Tuning an antibody against a rhodanese domain

The surface this antibody covers is a short helix near the start of the target, the loop that follows it, and parts of two other loops. It mixes hydrophobic side chains with aspartates and exposed backbone. The target is a rhodanese domain-containing protein from Alphaproteobacteria, and the binder is an antibody Fv.

Target sequence: MYSGDISPKQTYDALLADQSAVLIDVRTPAEWTYVGIPLMEAMIQASWPPPPENPDFPETIKKLGVPLDAKIYLICRSGVRSARAASELIAAGYQTCYNVAEGFEGDRDANGHRGKTGGWKVAGLPWAQG

Starting design: VH: QVQLVQSGAEVKKPGASVKVSCKASGYTFTSYLIHWVRQAPGQGLEWMGWINPLTGSTNYAQKVQGRVTMTADTSTSTAYMDLRSLRSDDTAVYYCARRKRRSGDDVWGQGTTVTVSS VL: DIVMTQTPLSLSVTPGQPASISCKSSQSLGPYVSNNNFYWYLQKPGQPPQLLIYEASKRASGVPDRFSGSGSGTDFTLKISRVEAEDVGIYYCMQSTEFPYTFGQGTKVEIK

The predicted pose of the binder on its target:
Amino acid sequence: MYSGDISPKQTYDALLADQSAVLIDVRTPAEWTYVGIPLMEAMIQASWPPPPENPDFPETIKKLGVPLDAKIYLICRSGVRSARAASELIAAGYQTCYNVAEGFEGDRDANGHRGKTGGWKVAGLPWAQG
Amino acid sequence: QVQLVQSGAEVKKPGASVKVSCKASGYTFTSYLIHWVRQAPGQGLEWMGWINPLTGSTNYAQKVQGRVTMTADTSTSTAYMDLRSLRSDDTAVYYCARRKRRSGDDVWGQGTTVTVSS
Amino acid sequence: DIVMTQTPLSLSVTPGQPASISCKSSQSLGPYVSNNNFYWYLQKPGQPPQLLIYEASKRASGVPDRFSGSGSGTDFTLKISRVEAEDVGIYYCMQSTEFPYTFGQGTKVEIK
Repeated sequence: MYSGDISPKQTYDALLADQSAVLIDVRTPAEWTYVGIPLMEAMIQASWPPPPENPDFPETIKKLGVPLDAKIYLICRSGVRSARAASELIAAGYQTCYNVAEGFEGDRDANGHRGKTGGWKVAGLPWAQG
Repeated sequence: QVQLVQSGAEVKKPGASVKVSCKASGYTFTSYLIHWVRQAPGQGLEWMGWINPLTGSTNYAQKVQGRVTMTADTSTSTAYMDLRSLRSDDTAVYYCARRKRRSGDDVWGQGTTVTVSS
Repeated sequence: DIVMTQTPLSLSVTPGQPASISCKSSQSLGPYVSNNNFYWYLQKPGQPPQLLIYEASKRASGVPDRFSGSGSGTDFTLKISRVEAEDVGIYYCMQSTEFPYTFGQGTKVEIK
């Protein structure tokens, strides 16, 4: 069970304010390339579900040097993968793992479009595309 | 050069309000919080709160909660701290500061002396 | 709130001699030095605070190597290997692990 849902704006505030806070983007490499990425100094890219060559997601995060007492904010496309990834980190001994509700792109609207109803991009937060 | 330039000294009576400005230059104003810190004469440093210029979010120290409003104008790259219902123990030098995460790159304004006396 | 306690509150130092200032936090600031949210500031008379040490042990740009910081968890130390006249002022420790940010009460360093 993860620490709770938090909005993209609240996440951005926390990342600027809390020196121990990190953002983990659990999307796929294709999503990073084609959809864009959050522009945060404290951002870490680690896919969930993890790739076959590194199947232990909590171990990957530990090897990246994220301390067990860090405040962790997990983001995916719309908040589903990141909630499950957050729960997995809690189970592995991380103390504080928030799910970024709405994610990077948000949910689809009535016309099937993302990026209209919510998410990091709609919130006007820093991002870039490759 | 990254700079924070504050408004000039103020003398106020108890019960009045003061609004201190902090004009930023040399960096992307919306990328960093602006912190406000005060120092009463002969005393230590006291953190008052921060404003996120991008989101408008604020976080205030409990001691000033309800009496302070921090704002930011992105068009002029200026942060403001408005302290109301002034008391004599609000006499202090008020600083704004921009802090870069996990870096030795702190920038402080020159300070604004606010004197509250009857 | 995390309480930061400095000792001593005042130092009078013969020029060229070492000085040491202790700061203790009421709770751990993190077990890892590279992620510590602990700072030392010097405030010279009439000036805003200036950053000396960040992440407990890293010198800010332009800070002479006679200044060094150490510590982790709850116990932190600032050392000046040879105090010079320009080092006079009030030294503050500060934590940024959680809000509110809190400062120590200050250590006044004087030359005798």

All structures and binding outcomes here come from computation, not measurement. Binder residues carry H: for the heavy chain or L: for the light chain, while target residues have no prefix. Numbering is sequential along each chain.

Problem: What happens when the starting design takes H:R101N + L:V33T, in CDR-H3 and CDR-L1?

Solution: Predicted affinity increases, and both mutations are kept. H:R101 hydrogen bonds to the backbone of D18, Q19 and A21. The shorter asparagine bonds instead to the backbone of L15 and L16 at the end of the helix, still resting against Q19. L:V33 has no lasting contact, whereas threonine lies against P67 and bonds to D69 through both backbone and side chain. Nearby, the L:N36 backbone gains a bond to Q19 as L:N37 loses its contact there. This trial alone cannot assign credit to either mutation.

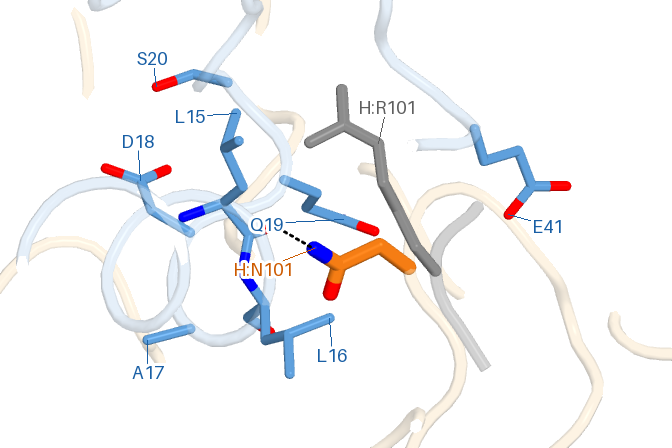
H:R101N beside target residues L15 through S20 and E41, with the old side chain gray, the new one orange and the target blue. Here and below, any dashes link polar atoms that lie close in one sampled model; some don't hold up in repeat predictions, and the text doesn't count them.

Problem: How does the best design so far respond to H:W50K in CDR-H2?

Solution: It becomes a far poorer predicted binder, so tryptophan stays. H:W50 lies against D13 and A17 on the helix. Lysine might seem a natural partner for D13, but the variant cannot be placed reliably on the target. A flexible, charged chain probably cannot replace the broad ring's packing.

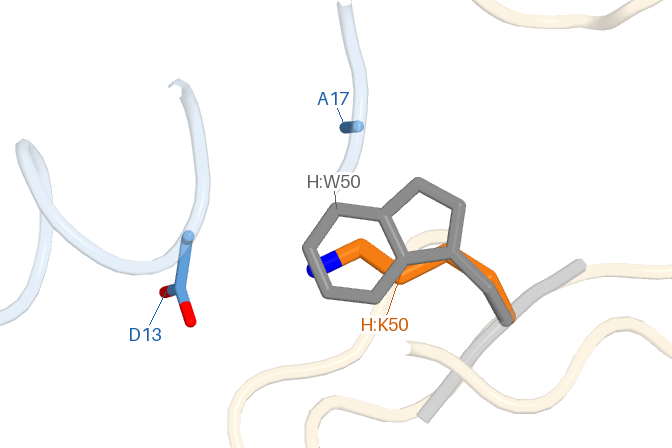
H:W50K near D13 and A17, with the variant overlaid on the earlier design's pose.

Problem: What comes of H:S31F + L:T33L, which makes CDR-H1 and CDR-L1 more hydrophobic?

Solution: Predicted affinity is about the same, and neither mutation is kept. H:S31 only grazes Y12 and L16, while phenylalanine reaches P126. Leucine gives up the threonine's hydrogen bonds to D69 but nestles among S20, P67, D69 and A70, and L:Y32 gains contact with P67. New packing may offset lost bonds, though the two mutations' effects cannot be separated.

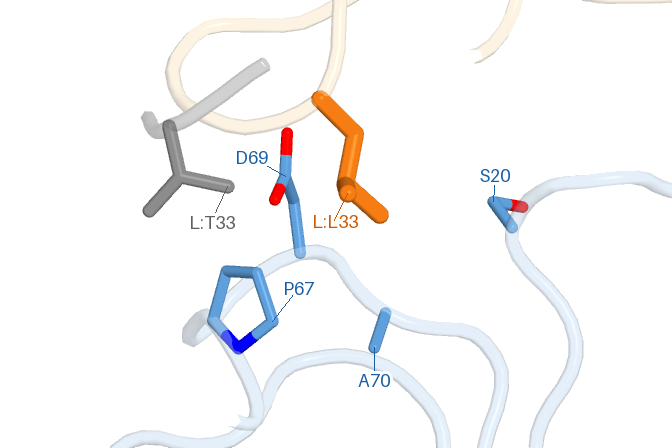
L:T33L among S20, P67, D69 and A70, with the old binder overlaid on the new pose.

Problem: How does L:N36V + L:F99M, in CDR-L1 and CDR-L3, compare?

Solution: The pair roughly matches the best design so far in silico and is set aside. L:N36 bonds to Q19 through its backbone, which valine can also do. L:F99 only brushes A17 here, and methionine finds no steady partner, so little changes at the interface.

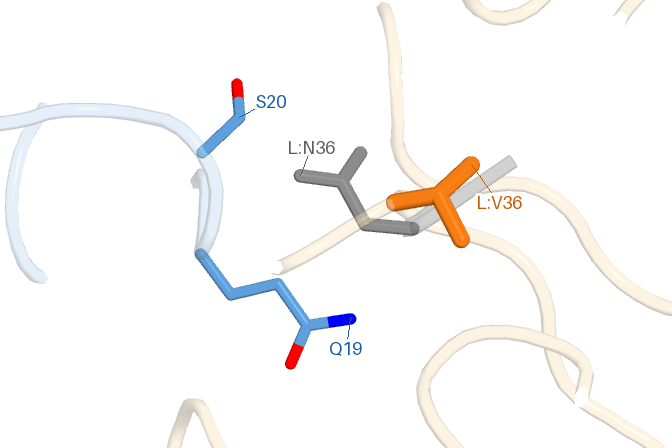
L:N36V beside Q19 and S20.

Problem: What does a lysine do in CDR-L1, as L:N36K?

Solution: It is expected to enhance affinity, and it is carried forward. The backbone bond to Q19 gives way to packing against Q19 and S20, and L:P31 comes into contact with D69. Lysine's length may let it lie along this loop in a way asparagine and valine cannot. Its charge could also suit an acidic neighbourhood, although no salt bridge appears.

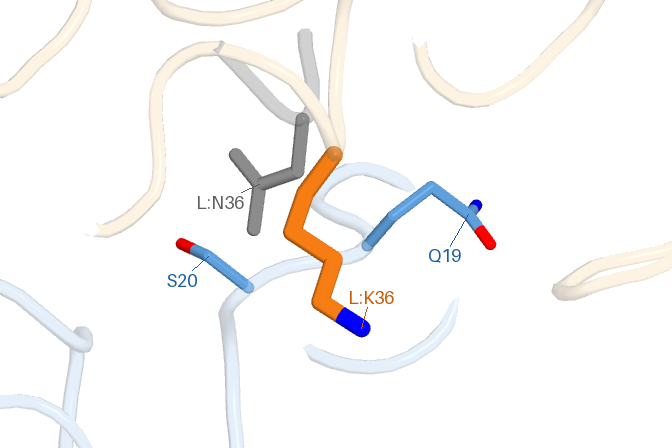
L:N36K next to Q19 and S20.

Problem: What follows from H:N52D, which turns a CDR-H2 amide into an acid?

Solution: The variant is much less likely to bind, by the model, and is dropped. H:N52 sits against Y12 and hydrogen bonds to D13. With aspartate, no dependable bound structure emerges. The likely reason is that aspartate, though similar in shape, cannot donate that side-chain bond and puts a negative charge beside another.

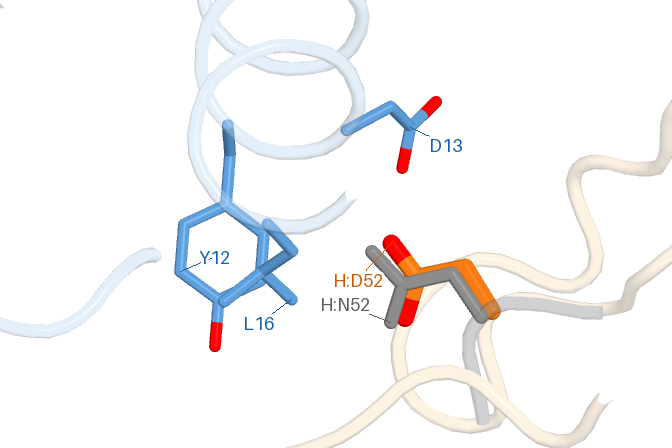
H:N52D near Y12, D13 and L16, with the variant overlaid on the earlier design's pose.

Problem: What is the effect of adding a hydroxyl in CDR-L3 with L:F99Y?

Solution: This variant outperforms the best design so far in silico and takes its place. In the preceding design L:F99 rests on A17, which tyrosine only skims. The new contacts are on the other chain, where H:T55 meets Y12 and H:R102 bonds to the backbone of D18. A small shift in how the antibody sits is possible, but the tyrosine's own contacts do not explain the gain.

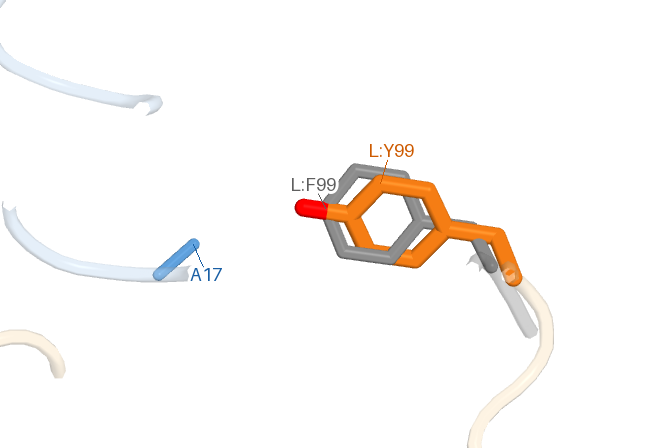
L:F99Y beside A17.

Problem: How does L:P31N, replacing a rigid CDR-L1 proline, fare?

Solution: Predicted affinity holds level, and proline stays. L:P31 leans on D69, while asparagine bonds to it through the backbone. The neighbours rearrange: L:Y32 trades L68 for S20, P67 and A70, and L:T33 loses its P67 contact and its backbone bond to D69. These gains and losses appear to cancel.

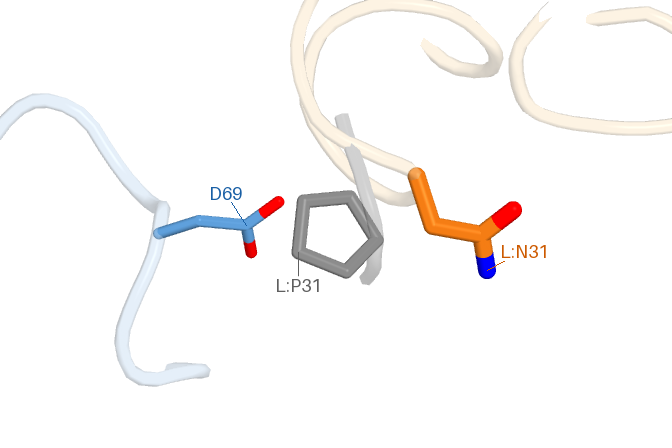
L:P31N beside D69.

Problem: What happens when L:Y101A trims a CDR-L3 ring to a methyl group?

Solution: The result is a comparable predicted binder, and the mutation is not kept. The tyrosine's hydrogen bond to the A17 backbone disappears, and alanine makes no lasting contact. L:Y32 moves from L68 and D69 to S20, P67 and A70, while L:P31 leaves D69. The bond to A17 seems dispensable, or else the rearrangement makes up for it.

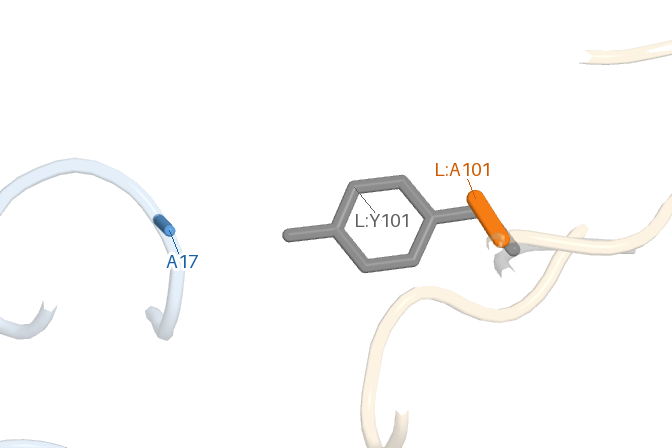
L:Y101A beside A17.

Problem: What does an aromatic ring in CDR-L1 do, as L:P31Y?

Solution: Affinity is expected to stay much the same, so proline remains. Like asparagine, tyrosine replaces packing on D69 with a backbone hydrogen bond, and L:Y32 picks up P67. Such different residues behaving alike suggests that the side chain matters little here.

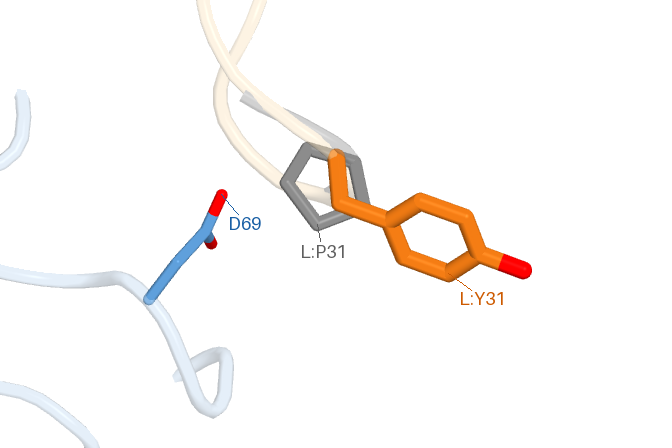
L:P31Y next to D69.

Problem: Where does H:S31N in CDR-H1 leave the design?

Solution: It is about as likely to bind as before, by the model, and serine is retained. Both residues make only glancing contact with Y12 and L16, which fits a tolerant position on the rim of the interface.

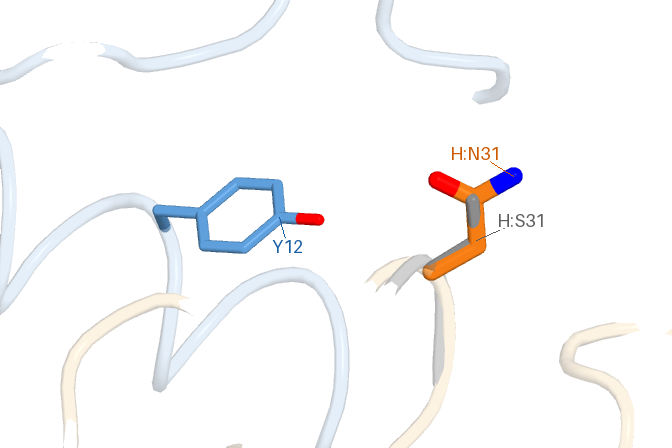
H:S31N near Y12.

Problem: How does CDR-H2 respond to a histidine, as H:N52H?

Solution: Predicted affinity decreases sharply, and asparagine stays. Histidine keeps the Y12 contact and the bond to D13, and even adds L16, while H:T55 loses touch with Y12. These contacts do not account for so large a drop. Together with the aspartate trial, it suggests that this site needs a compact, neutral hydrogen bond donor.

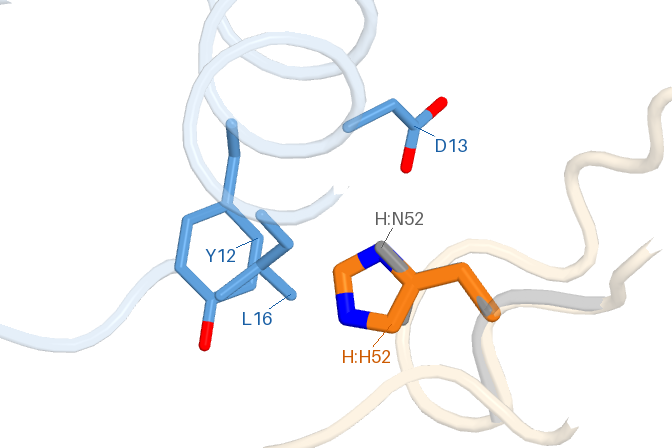
H:N52H among Y12, D13 and L16.

Problem: What happens when L:T33V restores the original CDR-L1 valine?

Solution: The two perform alike in silico, and threonine is retained. Valine loses the side-chain bond to D69, but keeps the backbone bond and the packing against S20, P67 and D69, and adds A70. The hydroxyl therefore looks optional. This hints that H:R101N mattered more in the first trial, though the surrounding design has since changed.

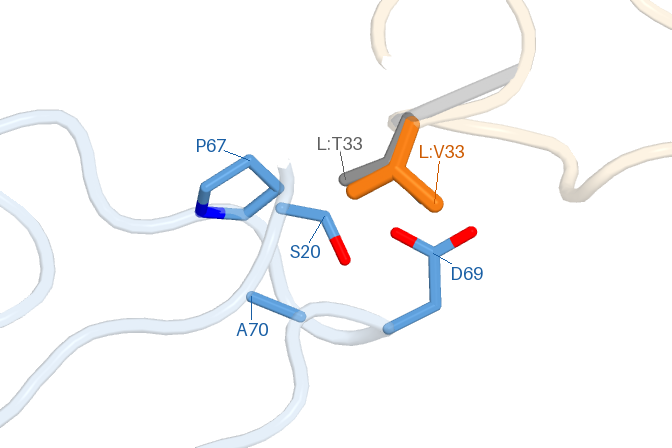
L:T33V among S20, P67, D69 and A70.

Problem: What does H:W50K do now that L:N36K and L:F99Y are in place?

Solution: It again underperforms badly in silico and is discarded. The ring that covers D13 and A17 is gone, and the variant has no trustworthy placement. The light-chain gains apparently cannot cover for that loss.

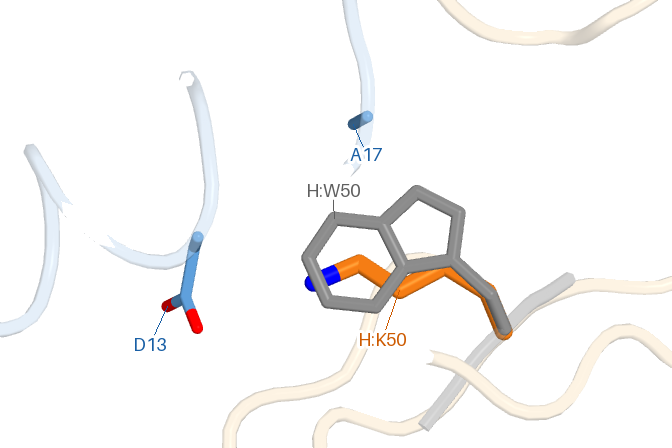
H:W50K beside D13 and A17, with the variant superimposed on the earlier design's pose.

The best design overall carries H:R101N + L:V33T + L:N36K + L:F99Y. It is a far better predicted binder than the start, and its interface is modelled with confidence.

Final design: VH: QVQLVQSGAEVKKPGASVKVSCKASGYTFTSYLIHWVRQAPGQGLEWMGWINPLTGSTNYAQKVQGRVTMTADTSTSTAYMDLRSLRSDDTAVYYCARRKNRSGDDVWGQGTTVTVSS VL: DIVMTQTPLSLSVTPGQPASISCKSSQSLGPYTSNKNFYWYLQKPGQPPQLLIYEASKRASGVPDRFSGSGSGTDFTLKISRVEAEDVGIYYCMQSTEYPYTFGQGTKVEIK

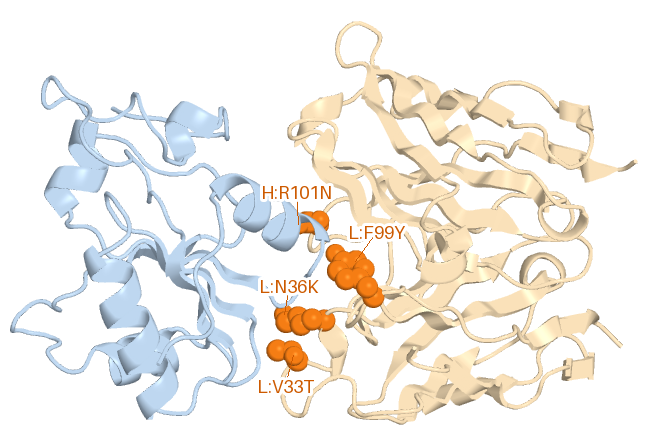
The whole final complex, with the target pale blue, the binder pale orange and the side chains that differ from the start as orange spheres.

Against this target, the predictions favor a closely fitted CDR-H2 on the helix. That means a broad aromatic ring at H:W50 over D13 and A17, and a small neutral amide at H:N52, which bonds to D13 alongside the hydroxyls of H:T55 and H:S57. H:L33 and H:L54 add hydrophobic packing, though neither is tested here.

Past the helix, the predictions favor polar side chains that meet exposed backbone, as H:N101 and H:R102 do, and a long lysine at L:K36 along Q19 and S20. Tyrosine is preferred at L:Y99, for unclear reasons. The stretch from L:P31 to L:T33 covers the loop around D69 and accepts varied side chains, and H:S31 and L:Y101 also tolerate the changes tried. The mutations to avoid are those that disturb the fit around D13: lysine in place of H:W50, and an acid or a bulkier histidine in place of H:N52.